Biochemist: What is the target, and where does the binder sit?

Structural biologist: It is the IIA component of a bacterial cellobiose PTS family porter, a sugar uptake system. The binder, a nanobody, is modelled against a helical surface with both hydrophobic and polar side chains. All structures and binding effects here are computed, and none has been tested experimentally.

Biochemist: I number each chain sequentially, without an antibody scheme.

The target is: MKKEDLQLAAFEIILNSGNARTLVHEAFNAMRDKNNQLAKQKLQEANDELLKAHQAQTDLLQEYANGTEIEMEIIMVHAQDHLMTTMTLREVAIEMLTLYQKVNEKGISS

The starting nanobody is: DVQLVESGGGLVQAGGSLRLSCAASGFTFSNDLMYWGRQAPGKGREWVSGINPDGSIIAYASSVKGRFTISRDNAKNTLYLQMNNLKPEDTALYYCARTNPLEDGMAYWGQGTQVTVSS

Would P101L make the binder better?

Structural biologist: Probably not; predicted binding looks unchanged. Proline and leucine at this CDR3 position both rest against target H78, so the larger side chain finds no new partner. Proline stays.

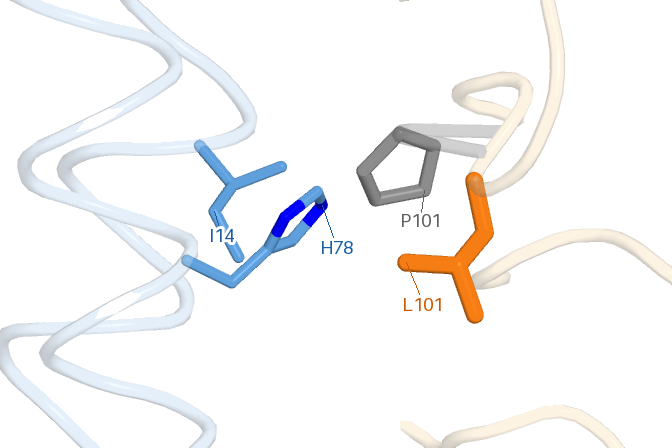
P101L near target I14 and H78, with the old side chain gray, the new one orange and target residues blue. The close-ups each come from a single predicted structure, whose polar contacts are dashed; the description keeps to bonds found in a majority of the models.

Biochemist: True or false: L33Y/I58T/M106R strengthens binding to the target.

Structural biologist: True, predicted binding improves, and this candidate becomes the best design so far. In CDR1, Y33 keeps leucine's contacts with target F11 and I14 and also reaches I75 and H78. Position 58 still only grazes target F11, while R106 lies against target R21, T22 and H25 as methionine does. Tyrosine's reach is a plausible cause, but the substitutions arrive together.

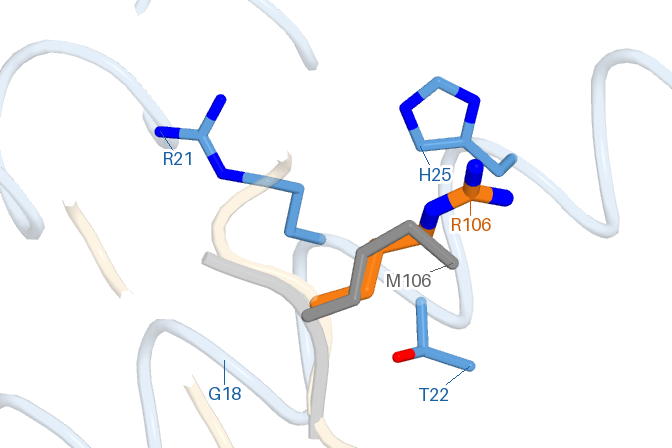
M106R beside target G18, R21, T22 and H25.

Biochemist: Does N52M improve binding, or is it a liability?

Structural biologist: Neither; it is predicted to be neutral. In CDR2, N52 hardly meets target F11, whereas methionine settles against F11 and I75. The extra hydrophobic contact brings no evident benefit, so asparagine stays.

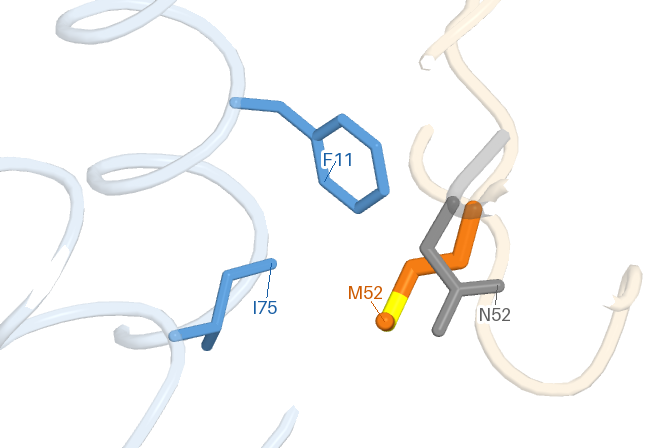
N52M with target F11 and I75.

Biochemist: Is the G105D candidate a poorer binder than the best design so far?

Structural biologist: Yes, it is predicted to be poorer. Aspartate keeps this CDR3 position's backbone hydrogen bond to target H82 and adds packing against R21 and H82. However, binder Y35 loses its hydrogen bond to the target F11 backbone, and binder P101 leaves H82. A side chain here may shift the nanobody's seating, so glycine remains.

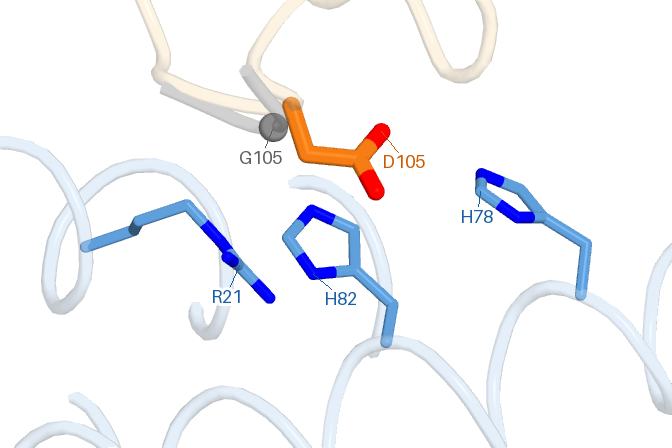
G105D among target R21, H78 and H82.

Biochemist: Would Y33N/Y35K/I57L make the binder better?

Structural biologist: Probably not; it looks far worse in the prediction and is dropped. Binder Y33, Y35 and I57 all pack around target F11, with the tyrosines also covering I14 and L15. Losing aromatic rings over a hydrophobic patch could be costly, but the candidate cannot be placed reliably, so its contacts are unknown.

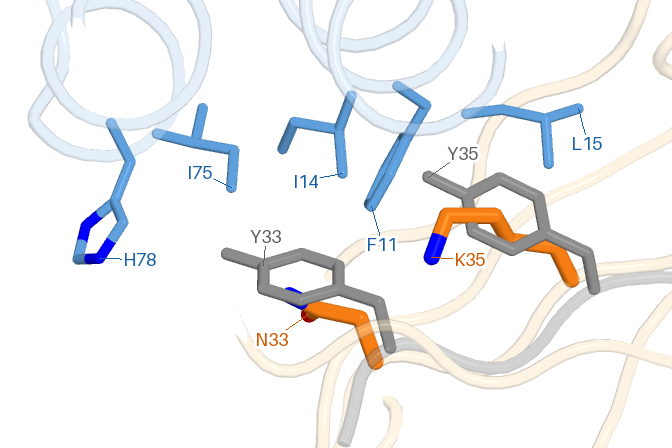
Y33N/Y35K with target F11, I14, L15, I75 and H78.

Biochemist: True or false: G50W strengthens binding.

Structural biologist: False; predicted binding gets much weaker, and glycine stays. G50 in CDR2 just brushes target F11. Tryptophan may be too bulky for that space, though no dependable bound arrangement emerges to confirm this.

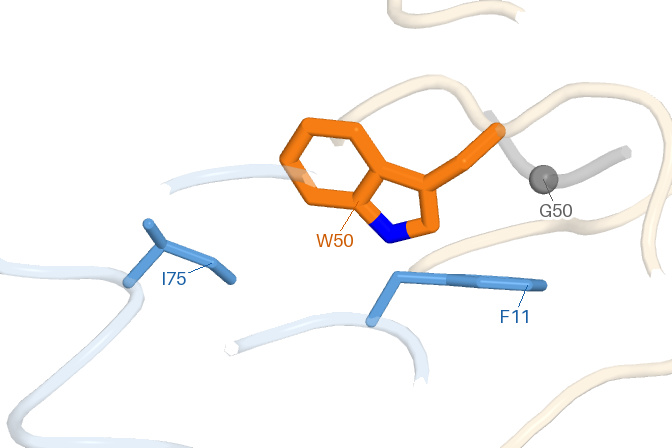
G50W near target F11 and I75.

Biochemist: Does I57D improve binding, or is it a liability?

Structural biologist: Neither; it is modelled as neutral. In CDR2, I57 lies against target Q7 and F11. Aspartate keeps touching F11 and hydrogen bonds to Q7, perhaps an even trade of packing for a polar interaction. Isoleucine is retained.

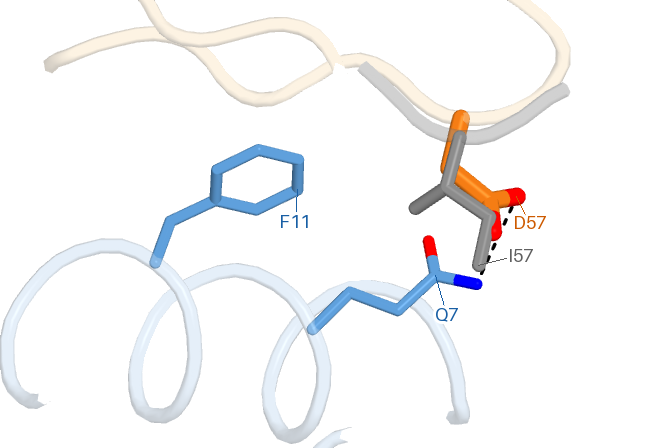
I57D beside target Q7 and F11.

Biochemist: Is the L102E candidate a poorer binder than the best design so far?

Structural biologist: No, it is predicted to bind better, and E102 is carried forward. Both side chains contact target H78 from CDR3, so the contacts alone don't explain the gain. A carboxylate may suit the polar histidine ring better than leucine does.

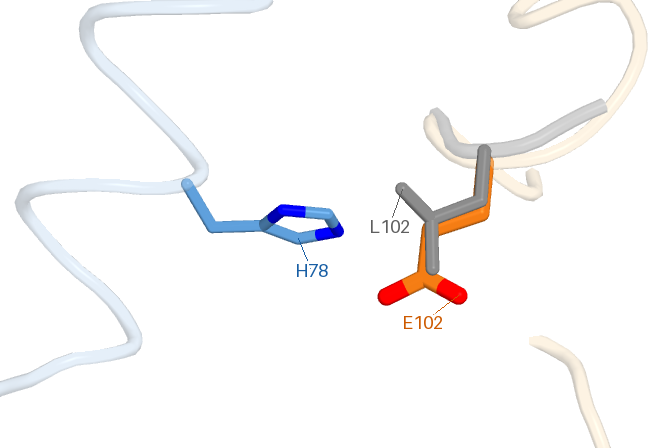
L102E next to target H78.

Biochemist: Would Y33D make the binder better?

Structural biologist: Probably not; modelled binding looks far worse, so tyrosine stays. Y33 covers target F11, I14 and I75, while aspartate reaches only F11, and binder Y35 loses its hydrogen bond to the target backbone. A short, charged side chain seems a poor match for this hydrophobic patch.

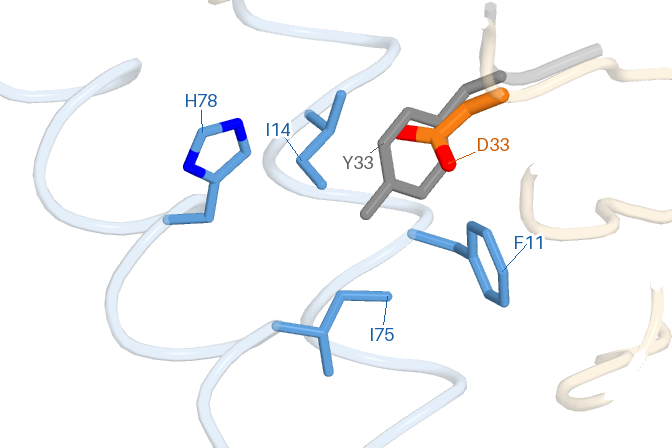
Y33D with target F11, I14, I75 and H78.

Biochemist: True or false: Y35L strengthens binding.

Structural biologist: False; computed binding gets much weaker, and Y35 is kept. Leucine still touches target F11, but it has no hydroxyl to bond with that residue's backbone and no longer reaches L15. Binder I57 also comes off F11. New contacts from binder T99 to target I14 and binder D104 to target R21 apparently cannot compensate.

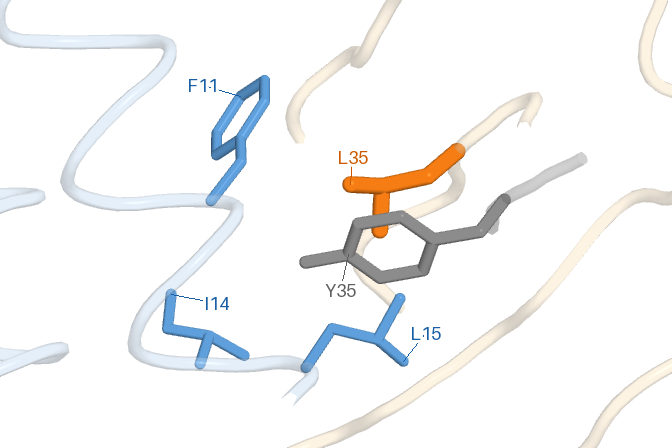
Y35L beside target F11, I14 and L15.

Biochemist: Does Y35W/P101N/R106T improve binding, or is it a liability?

Structural biologist: It is a predicted liability and is set aside. W35 covers target F11, I14 and L15 but lacks tyrosine's hydrogen bond. N101 trades proline's packing against target I14 and H82 for a hydrogen bond to H78, and T106 loses target H25. The binder backbone gains a bond from D104 to target R21 but loses the one from G105 to H82. No single substitution can take the blame.

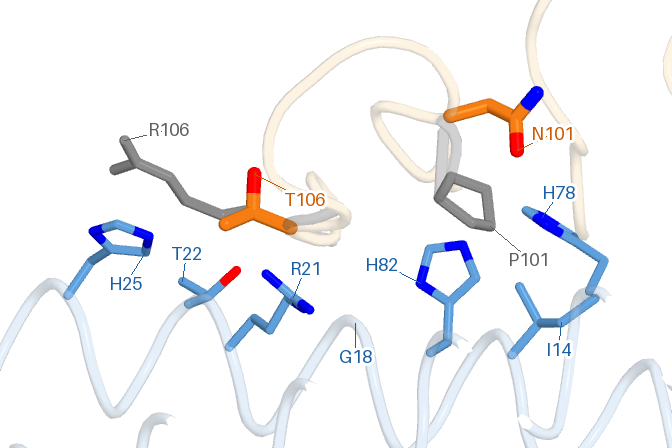
P101N/R106T with target I14, G18, R21, T22, H25, H78 and H82.

Biochemist: Is the N52S candidate a poorer binder than the best design so far?

Structural biologist: No, it is predicted to be equivalent. Serine, like asparagine, only skims target F11, so there seems little to gain or lose. N52 stays.

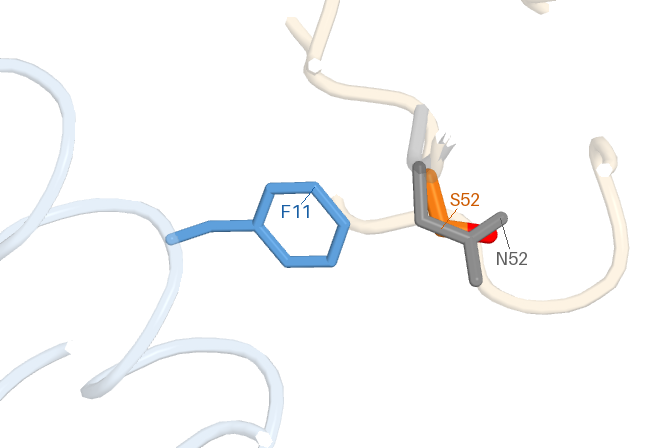
N52S near target F11.

Biochemist: Would R106Y make the binder better?

Structural biologist: Probably not; it looks unchanged in the model. Tyrosine keeps arginine's contacts with target R21, T22 and H25 and adds a hydrogen bond to H25. Such a bond may merely replace one with water. Arginine remains.

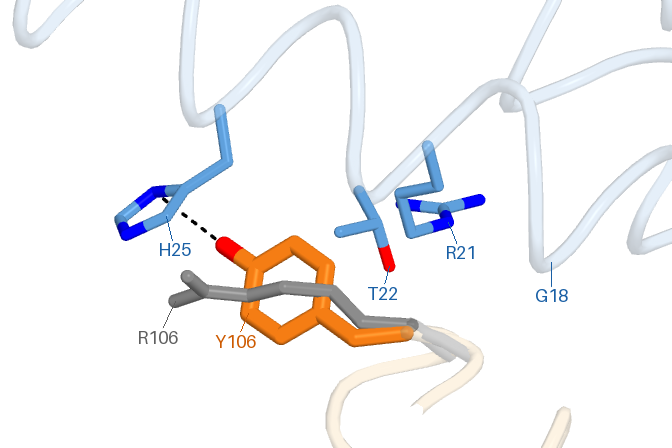
R106Y beside target G18, R21, T22 and H25.

Biochemist: True or false: R106M, restoring the starting residue, strengthens binding.

Structural biologist: False; predicted binding is essentially unchanged, and R106 stays. Methionine rests on the same target residues, R21, T22 and H25, so the positive charge appears dispensable. This also suggests that M106R contributes little to the L33Y/I58T/M106R gain.

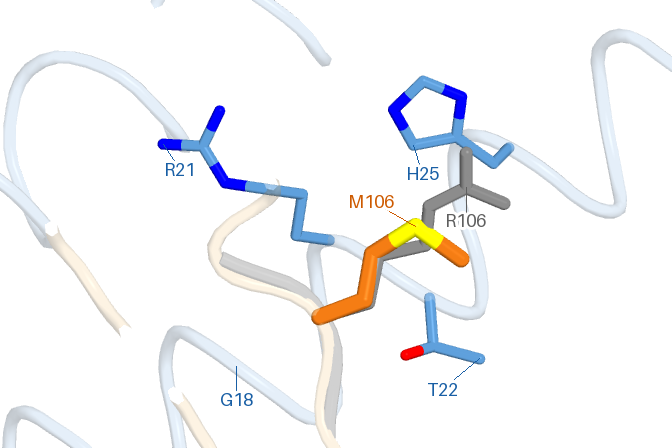
R106M with target G18, R21, T22 and H25.

Biochemist: Does T99V improve binding, or is it a liability?

Structural biologist: It improves predicted binding and joins the best design so far. In CDR3, T99 makes only glancing contact with target I14, G18 and H82, whereas valine packs against I14 and L15. Swapping a hydroxyl for a methyl keeps roughly the same shape and probably suits those hydrophobic neighbors better.

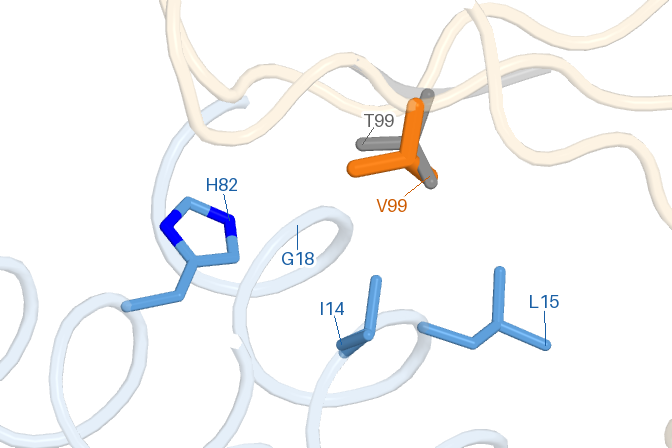
T99V among target I14, L15, G18 and H82.

Biochemist: Is the Y35A/E102R/G105L candidate a poorer binder than the best design so far?

Structural biologist: Yes, far poorer by prediction, and it is discarded. A35 keeps target L15 but loses both packing and hydrogen bonding with F11. E102 by now hydrogen bonds to target H78, whereas R102 finds no stable partner. L105 contacts target R21 and H82 without glycine's backbone bond. Elsewhere, binder N100 gains target I14, but binder W47 loses its bond to target E12 and binder P101 leaves H82. The individual costs cannot be separated.

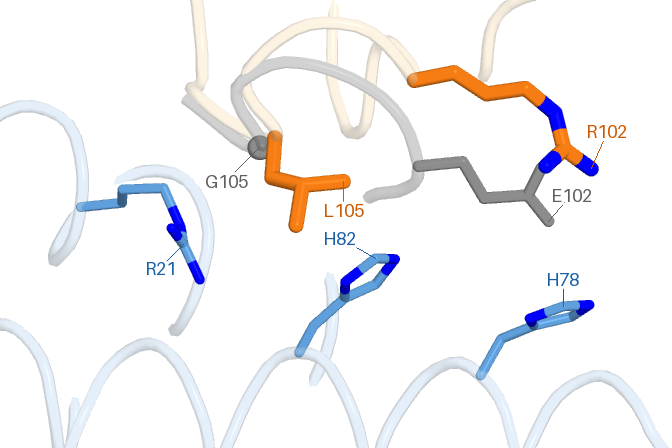
E102R/G105L with target R21, H78 and H82.

Biochemist: Would N52S make the binder better now that V99 is present?

Structural biologist: Probably not; predicted binding again looks unchanged. Either side chain sits at the fringe of target F11, and asparagine is retained.

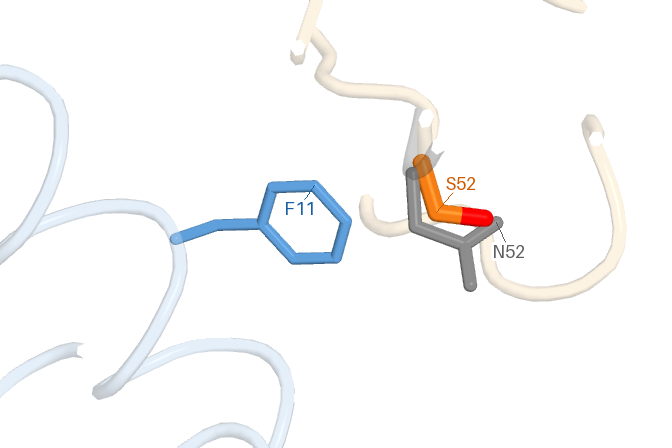
N52S beside target F11.

Biochemist: True or false: A107V strengthens binding.

Structural biologist: False; modelled binding gets weaker, so alanine stays. In CDR3, A107 nestles against target G18 and N19, and its backbone hydrogen bonds to T22 and to the G18 backbone. Valine adds contact with target L15, but the G18 bond disappears and binder V99 loses L15. The branched side chain may hold the backbones apart.

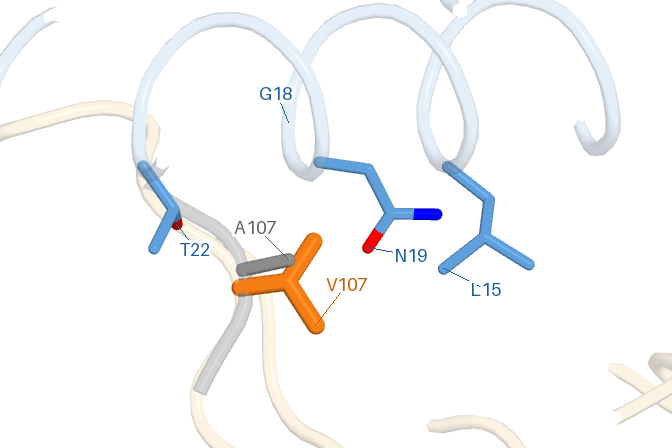
A107V with target L15, G18, N19 and T22.

Biochemist: Does A107N improve binding, or is it a liability?

Structural biologist: It is predicted to be a severe liability and is not kept. Asparagine forms hydrogen bonds to target N19 and the L15 backbone, yet the G18 bond is again lost. Binder V99 leaves L15, and binder W109 loses its own bond to N19. As with valine, extra bulk seems to disturb a close fit.

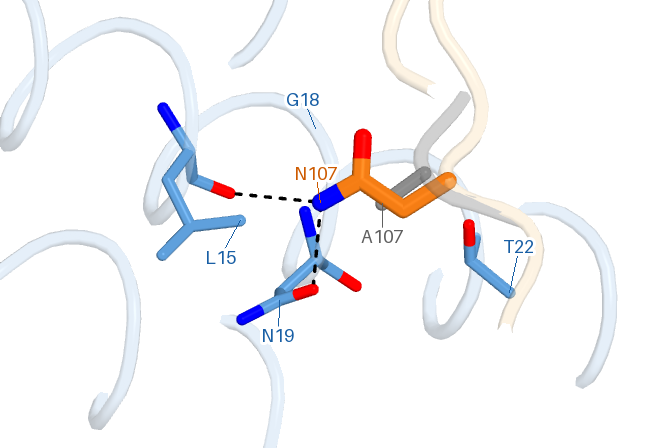
A107N with target L15, G18, N19 and T22.

Biochemist: Which design is best overall?

Structural biologist: The one carrying L33Y/I58T/T99V/L102E/M106R. It is predicted to bind far better than the starting nanobody, with moderate confidence in its modelled interface.

Its sequence is: DVQLVESGGGLVQAGGSLRLSCAASGFTFSNDYMYWGRQAPGKGREWVSGINPDGSITAYASSVKGRFTISRDNAKNTLYLQMNNLKPEDTALYYCARVNPEEDGRAYWGQGTQVTVSS

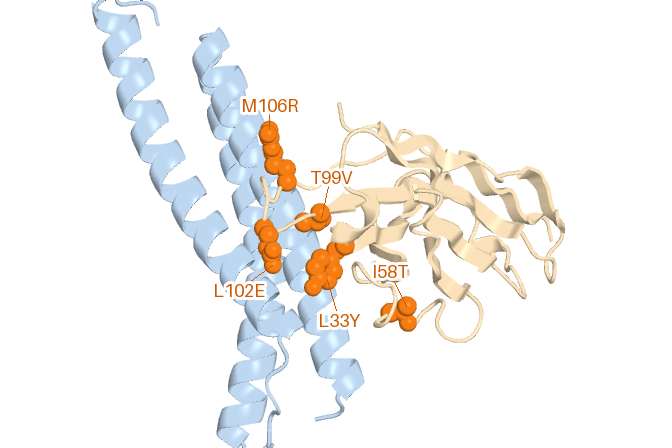
The final complex, with the target pale blue, the binder pale orange and side chains that differ from the start as orange spheres.

Biochemist: So what does this target want from a binder?

Structural biologist: The predictions favor aromatic and hydrophobic cover over target F11, I14 and L15. On the binder, that means tyrosine at 33, reaching to target I75, tyrosine at 35, bonding to the F11 backbone, and valine at 99. Near target H78, they favor glutamate over leucine at binder 102. Binder W47, A59 and W109 also line the interface, with the tryptophans hydrogen bonding to target E12 and N19, although no candidate varies them.

Where the chains approach closely, the predictions favor keeping the binder's small G50, G105 and A107. Binder positions 52, 57, 101 and 106 tolerate the single substitutions tried, without gain. The things to avoid are removing the tyrosines at 33 and 35, enlarging those small residues, and adding side-chain contacts at the expense of existing backbone hydrogen bonds.